# Nanobody substitutions against a Pseudonocardiaceae sensor histidine kinase

The target is a two-component sensor histidine kinase from Pseudonocardiaceae, possibly a single domain of it.

Target sequence: MRRNKTVSAVTGDAGPDGARLLRELHDAIGPALTGMAFGLRAARNLVGRDAESAARLLAQLEDELHGAICDLRRLTDGGTPNVLDQVGLVEAIRRHALALSGHVSGSGTPLSIDVQARGNMTVLTLPVQVATYRVVCEALSNMARHSRARTCVVLIRTDDERDGELNVEVVDDGIGVPWRDADPWCGVGLRSMRTRVTELGGQWSIEPGVPVGTRVLATFPLGTG

Starting nanobody: EVQLVESGGGVVQPGGSLRLSCAASGFTVNDNPMYWYRQAAGIERELIASILVDGRTNYVDSVKGRFTISRDNSENTMYLQMNSLRAEDTGLYYCTAAVFGPDSSGKDRLTKYWGQGTLVTVSS

Predicted starting complex, target first:
């Protein structure tokens, strides 16, 4: 299903287009943050007097925050990540994976993320590259927060056929959590991944890993119709 | 077919050294991430070392500085050099690899393969 395109994308120039993006961000996000600040004050005032109402308000504020994060991601979705322009898709993903591994390994828990690419990456359109980068980064982030995984492989593969598909797999050896039901943050991430893939005519799924863990699959059509 | 065969286990005194080998067939060791796991009696298998396609290595804190993972593409073999062995290093050592190829249903997938394990005993 086609997404609403009323949000303007920054078209590349930091001058007037950058100023317009900042104004759009301020107008879309500013009121939501202000409302959350008032809500947090209300919840704080309730803690000593009515803990049940405080907890309900905090849960509501968490949902509102997740919505604001989703809106922020949509407003910035039309921009190309700087690193993608500088080093290309595969190296951008490798840098992200390395940084994520460094944070988790610093906590005393090793996390091993391998990133493989097969086939010709130069045939990927810029929108497909951006969507792939965002989906992989979100999948890795969810894995790191929720799965207790120790190993993960990212495979980015184009078919040998001229006009085939891009296939993207993120496979971990974690506990295979049903992300969508157990954690509000997982729900937002899953919708974001699905949206990024389906907006470009692709398909995505989440499957159990074998023998354990989670497999996130995304495909993107590459071109000829 | 993908196969992994560990060797080099045995009995060694504390402070000693041992080198484990994992001979691979059905894939190339430099082209796939590979791992060493350890299983002590009554404990779950734990990842202890990994070597990624780009050559980066990772180790659990308990073996860091004592164990070294490596591979030799000409022999298609991964190694684990274990130095300064301690009694708590006793256990079954497994090699594993994540390999892209057809699974049992014929679909091309990433699959993790396991060897049979080799026993290391550090006698006190």
């Amino acid at each position: 299903m086609r997404r609403n395109k009323t949000v303007s994308a920054v078209t590349g120039d930091a001058g007037p287009d950058g100023a317009r993006l900042l104004r759009e961000l301020h107008d879309a996000i500013g009121p939501a943050l202000t409302g959350m600040a008032f809500g947090l004050r209300a919840a704080r005032n309730l803690v000593g007097r009515d803990a049940e109402s405080a907890a309900r308000l905090l849960a509501q504020l968490e949902d509102e925050l997740h919505g604001a994060i989703c809106d922020l991601r949509r407003l910035t979705d039309g921009g190309t990540p700087n690193v993608l322009d500088q080093v290309g898709l595969v190296e951008a993903i490798r840098r992200h994976a390395l940084a994520l591994s460094g944070h988790v390994s610093g906590s005393g828990t090793p996390l091993s993320i391998d990133v493989q690419a097969r086939g010709n990456m130069t045939v990927l359109t810029l929108p497909v590259q951006v969507a792939t980068y965002r989906v992989v980064c979100e999948a890795l982030s969810n894995m790191a927060r929720h799965s207790r995984a120790r190993t993960c492989v990212v495979l980015i593969r184009t078919d040998d056929e001229r006009d085939g598909e891009l296939n993207v797999e993120v496979v971990d050896d974690g506990i295979g959590v049903p992300w969508r039901d157990a954690d509000p943050w997982c729900g937002v991430g899953l919708r974001s991944m699905r949206t990024r893939v389906t907006e470009l005519g692709g398909q995505w799924s989440i499957e159990p890993g074998v023998p354990v863990g989670t497999r996130v699959l995304a495909t993107f059509p590459l071109g000829t119709g | 077919e993908v196969q992994l065969v560990e060797s080099g286990g045995g009995v060694v005194q504390p402070g000693g050294s041992l080198r484990l080998s994992c001979a691979a067939s059905g894939f190339t060791v430099n082209d796939n991430p590979m791992y060493w796991y350890r299983q002590a009696a009554g404990i779950e298998r734990e990842l202890i070392a990994s070597i990624l396609v780009d050559g980066r290595t990772n180790y659990v804190d308990s073996v860091k500085g004592r164990f070294t993972i490596s591979r030799d593409n000409s022999e298609n073999t991964m190694y684990l050099q274990m130095n300064s062995l301690r009694a708590e290093d006793t256990g079954l050592y497994y090699c594993t690899a994540a390999v892209f190829g057809p699974d049992s249903s014929g679909k091309d997938r990433l699959t993790k393969y396991w060897g049979q394990g080799t026993l290391v005993t550090v006698s006190s």

All structures and binding outcomes described here are computed predictions, and none has been measured.

## Candidate 1: S50H

S50H, in CDR2 (numbered sequentially along the chain), is disfavored by the calculation relative to the starting design. The binder's Ser50 hydrogen-bonds to Ser112 on a target strand, whereas the histidine variant yields no reliable binding pose. An imidazole ring may be too bulky for a place that suits a small hydroxyl. The starting design remains the running best.

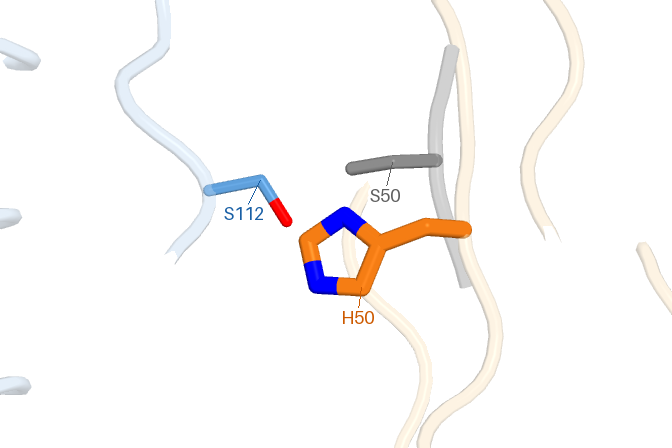
S50H beside target Ser112, with the old side chain in gray, the new one in orange and the target in blue. Only one of the repeated predictions is pictured each time, with dashes for its possible hydrogen bonds; the text goes by what most predictions agree on, which may be fewer bonds.

## Candidate 2: R109K

R109K, in CDR3, underperforms in silico and is dropped. Arg109 forms a salt bridge with target Glu207 and lies against target Arg215 despite their like charges. With lysine, the complex cannot be modelled with confidence. Since the positive charge is preserved, the loss may reflect the reach of arginine or its flat guanidinium group, which can stack on another arginine.

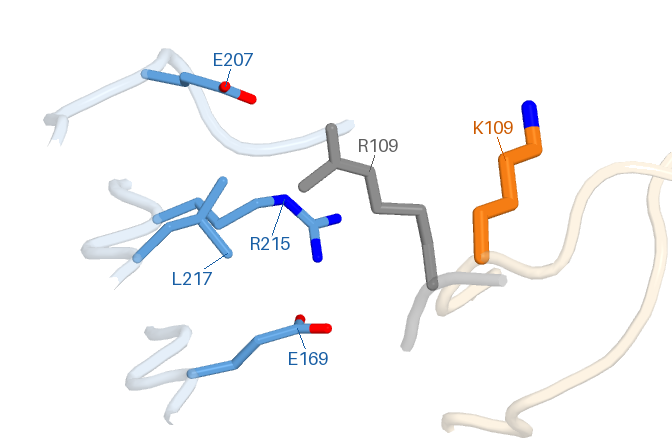
R109K laid onto the earlier design's pose, with target Glu169, Glu207, Arg215 and Leu217.

## Candidate 3: R56D

The calculation disfavors R56D in CDR2. Arg56 only grazes target Leu98 and Ile113, yet the aspartate variant has no dependable placement on the target. Such light contacts do not explain the result, although a new negative charge could be unwelcome on a loop that faces target Asp114. Arg56 stays.

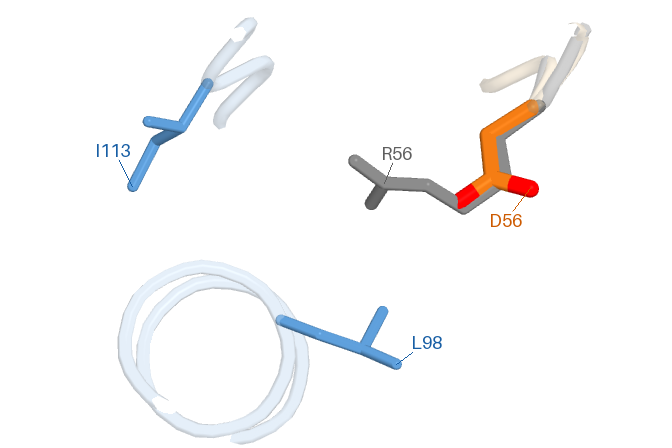
R56D superimposed on the earlier design's pose, near target Leu98 and Ile113.

## Candidate 4: Y35H

With Y35H in CDR1, the design underperforms the running best in silico. Tyr35 rests against Thr151 on a target strand, and histidine leaves the binding mode uncertain. The smaller, more polar ring probably covers this surface less well. The starting sequence is kept.

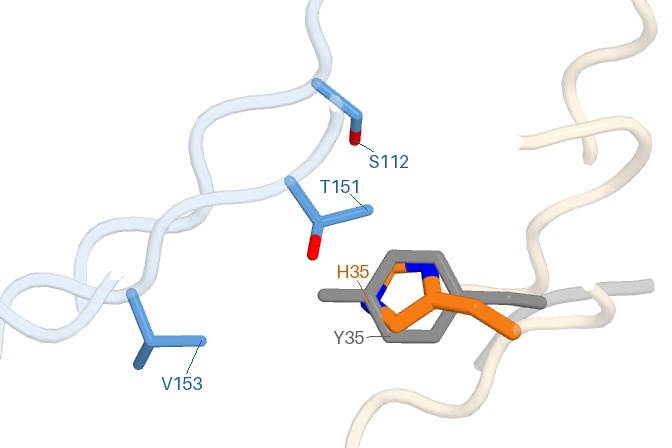
Y35H with target Ser112, Thr151 and Val153.

## Candidate 5: F100Y

F100Y, in CDR3, is favored by the calculation. Phe100 packs against target Leu155 and Arg157. Tyrosine preserves both contacts, reaches target Arg118 and adds a hydrogen bond to Arg157. The hydroxyl seems to suit a patch where a hydrophobic residue is bordered by arginines, supplying a polar partner without giving up the ring. This candidate becomes the running best.

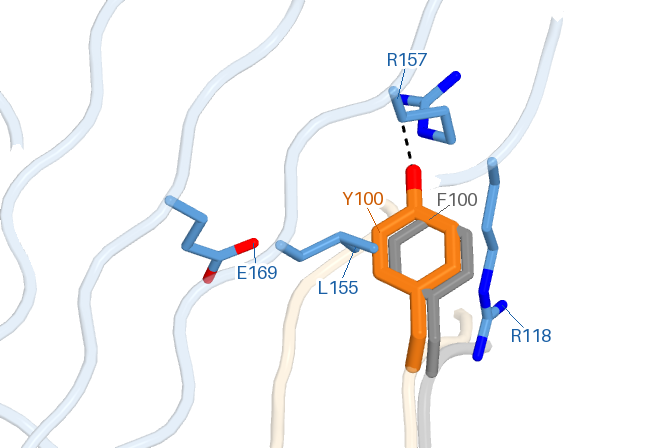
F100Y among target Arg118, Leu155, Arg157 and Glu169.

## Candidate 6: V53T

V53T, in CDR2, outperforms the running best in silico by a wide margin. Val53 makes a backbone hydrogen bond to target Asp114 and sets its nonpolar side chain against that aspartate and target Gln116. Threonine keeps the backbone bond and trades the packing for a further hydrogen bond to Asp114.

The two side chains are nearly the same shape, so the likely source of the gain is the hydroxyl that replaces a methyl beside the carboxylate. V53T is carried forward with F100Y.

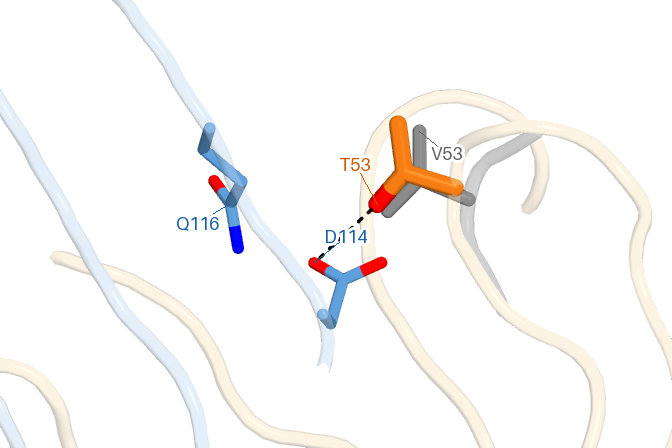
V53T next to target Asp114 and Gln116.

## Candidate 7: A98V

The calculation favors A98V in CDR3. The binder's Ala98 scarcely reaches target Val153, while valine packs against it, presumably filling a small hydrophobic gap. Elsewhere, framework Leu47 loses its contact with target Thr151, a cost the design evidently absorbs. The running best now carries V53T/A98V/F100Y.

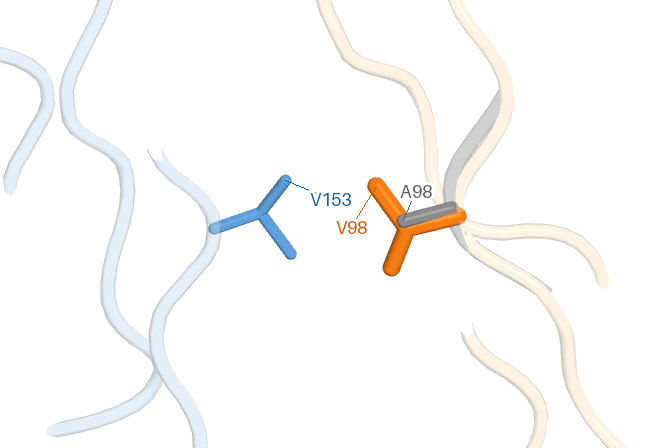
A98V opposite target Val153.

## Candidate 8: P33A

P33A, in CDR1, performs about the same as the running best in silico. Proline and alanine both sit against target Asp114, which suggests that a compact nonpolar side chain is enough and the proline ring is dispensable. The substitution is not adopted.

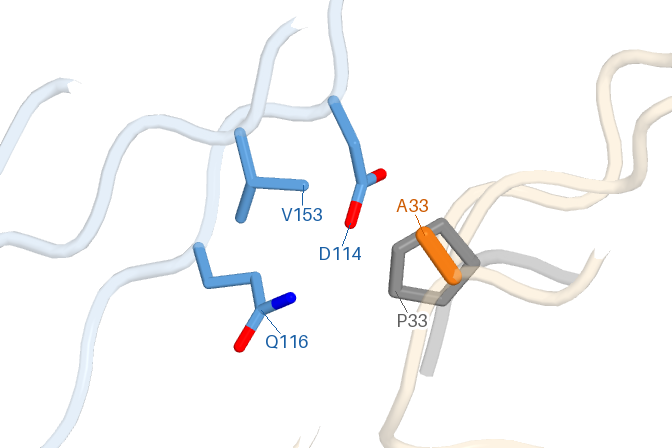
P33A with target Asp114, Gln116 and Val153.

## Candidate 9: D54E

The calculation is essentially indifferent to D54E in CDR2. Asp54 has only marginal contact with target Asp114, and the longer glutamate brings its negative charge close to that residue. Meanwhile, binder Asn32 gains a hydrogen bond to target Arg118. The repulsion and the new bond may offset each other. Asp54 is retained.

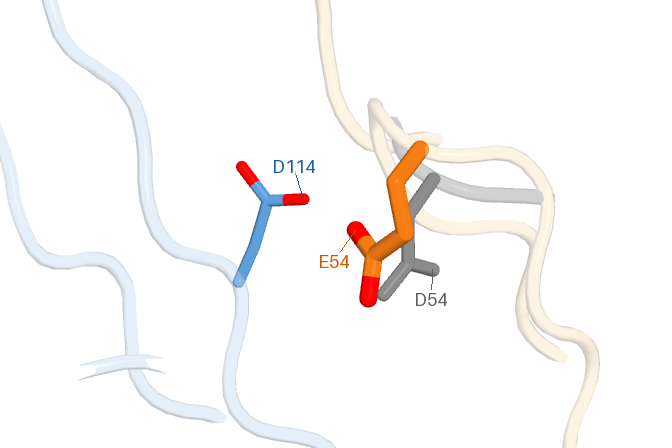
D54E near target Asp114.

## Candidate 10: P33N

P33N is strongly disfavored by the calculation. In the running best, Pro33 of CDR1 packs against target Asp114, but with asparagine no credible complex emerges. Because alanine is tolerated, loss of the ring is an unlikely cause. More plausibly, the polar amide does not fit the available space or finds no partner there. Proline stays.

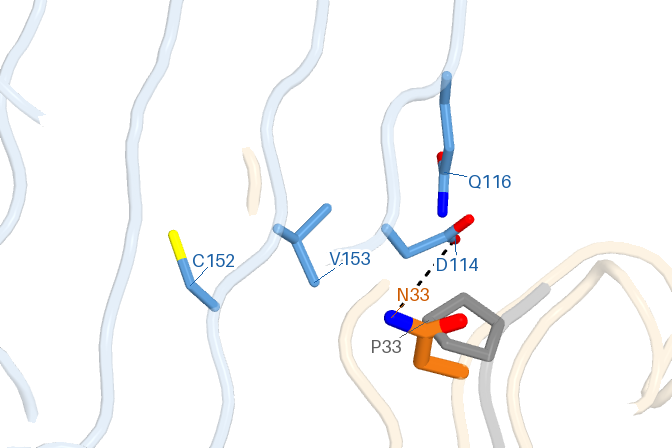
P33N alongside target Asp114, Gln116, Cys152 and Val153.

## Candidate 11: Y35R

Y35R underperforms badly in silico and is set aside. The contact between this CDR1 tyrosine and target Thr151 gives way to a pose too uncertain to interpret. Arginine would bring a flexible, charged side chain to an uncharged spot. Together with the histidine result, this suggests that the position prefers a large, neutral aromatic ring.

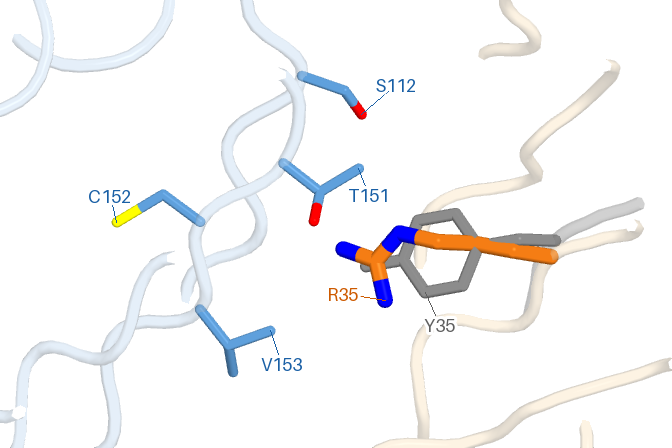
Y35R with target Ser112, Thr151, Cys152 and Val153.

## Candidate 12: N58P

N58P, in CDR2, comes out roughly level with the running best in the calculation. Asn58 hydrogen-bonds to target Ser112, which proline merely brushes. That bond appears to contribute little, perhaps because binder Ser50 also engages the same serine. The running best keeps Asn58.

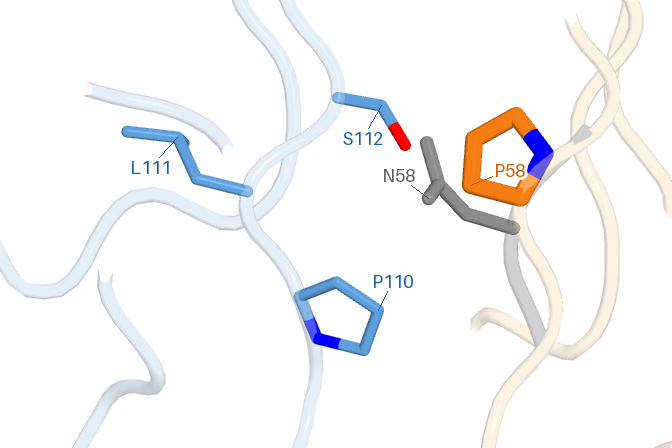
N58P beside target Pro110, Leu111 and Ser112.

## Candidate 13: V98K

The calculation disfavors V98K in CDR3. Lysine packs against target Val153 just as valine does, so the contacts alone do not account for the difference. One possibility is the cost of partly burying a charged group against a hydrophobic surface, which neither alanine nor valine incurs. Valine is kept.

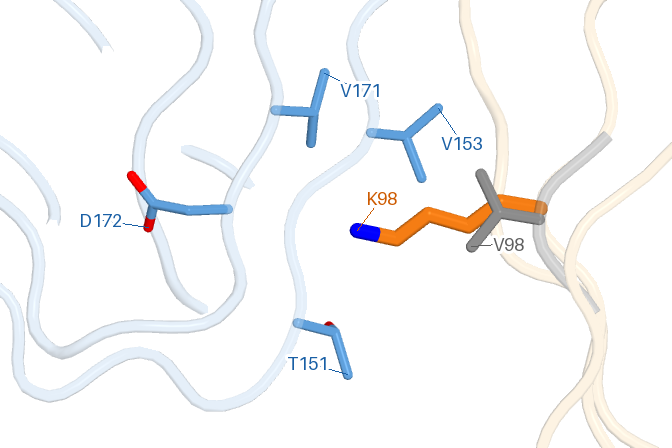
V98K among target Thr151, Val153, Val171 and Asp172.

## Candidate 14: T53F

T53F, in CDR2, underperforms the running best in silico by a large margin. Phenylalanine retains the backbone hydrogen bond to target Asp114 and leans on target Gln116, but threonine's additional bond to Asp114 is gone. In the binder's framework, Tyr37 regains a hydrogen bond to target Asp173 and Leu47 again meets target Thr151, without making up the loss.

Valine and phenylalanine both contact Gln116 and both fall far short of threonine, which points to the hydroxyl as the important feature. Thr53 remains.

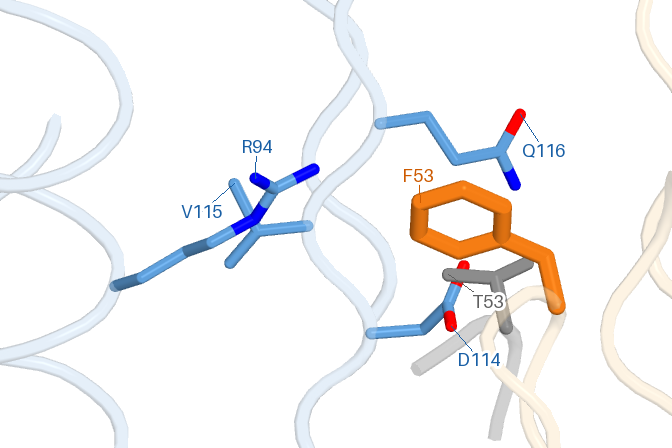
T53F with target Arg94, Asp114, Val115 and Gln116.

## Candidate 15: L52F

L52F, in CDR2, is disfavored by the calculation. Leu52 lies across target Ser112 and Asp114, and phenylalanine extends that contact to Ile113. Binder Tyr37 gains a hydrogen bond to target Asp173, while target Thr151 picks up packing from binder Leu47 and a hydrogen bond from binder Lys112.

However, binder Arg56 loses its hydrogen bond to the backbone of target Ile113. The larger ring may shift CDR2 against this strand in a way that outweighs the added contacts. Leu52 is retained.

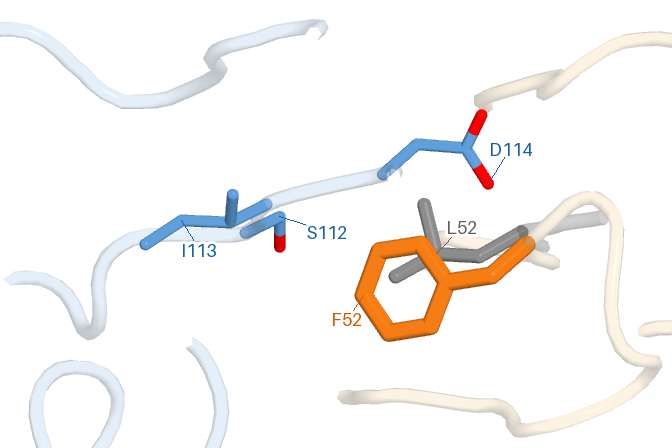
L52F over target Ser112, Ile113 and Asp114.

## Candidate 16: Y59F

Y59F, in CDR2, makes no appreciable difference in silico. Either ring only skims target Pro110, so the hydroxyl seems to have little role at the interface. The substitution is not carried forward.

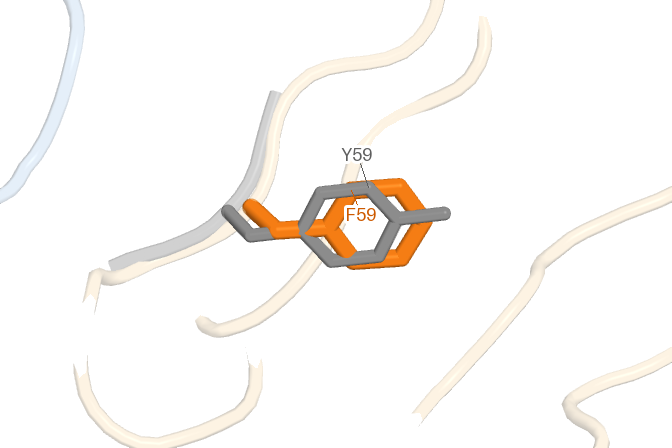
Y59F, with no target residue near enough to be drawn.

## Final design: V53T/A98V/F100Y

The best design overall is candidate 7. It far outperforms the starting nanobody in silico, and its interface is predicted with confidence.

Final sequence: EVQLVESGGGVVQPGGSLRLSCAASGFTVNDNPMYWYRQAAGIERELIASILTDGRTNYVDSVKGRFTISRDNSENTMYLQMNSLRAEDTGLYYCTAVVYGPDSSGKDRLTKYWGQGTLVTVSS

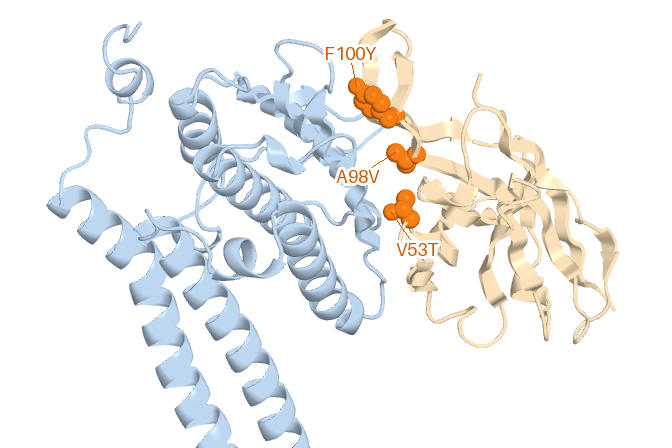
The whole final complex, with the target in pale blue, the binder in pale orange and the V53T/A98V/F100Y side chains as orange spheres.

## What this target wants from a binder

The predictions favor a binder that covers the target's strands with polar contacts from CDR2 and largely hydrophobic ones from CDR3. Along target Ser112 to Asp114, the clearest preference is for threonine at binder position 53, hydrogen-bonded to Asp114. Binder Ser50, Leu52 and Arg56 support it with a small hydroxyl, a medium aliphatic side chain and a long donor that reaches the target backbone.

Over target Val153, Leu155 and Val171, the calculation favors a compact hydrophobic residue at binder position 98 and a tyrosine at 100 that can also bond to target Arg157. Binder Leu110 covers this patch and makes backbone hydrogen bonds to target Glu169 and Arg215, although no candidate tests it. Arginine is preferred to lysine at binder position 109, facing target Glu207, and tyrosine is preferred at 35, against target Thr151.

The changes to avoid, by these predictions, are larger rings at binder positions 50 and 52, nonpolar side chains at 53, asparagine at 33, histidine or arginine at 35, aspartate at 56 and lysine at 98. Alanine at 33 and the substitutions tried at 54, 58 and 59 are tolerated without benefit. Extra contacts alone do not ensure better predicted binding: the favored substitutions are small ones that match the chemistry of the target residues they face.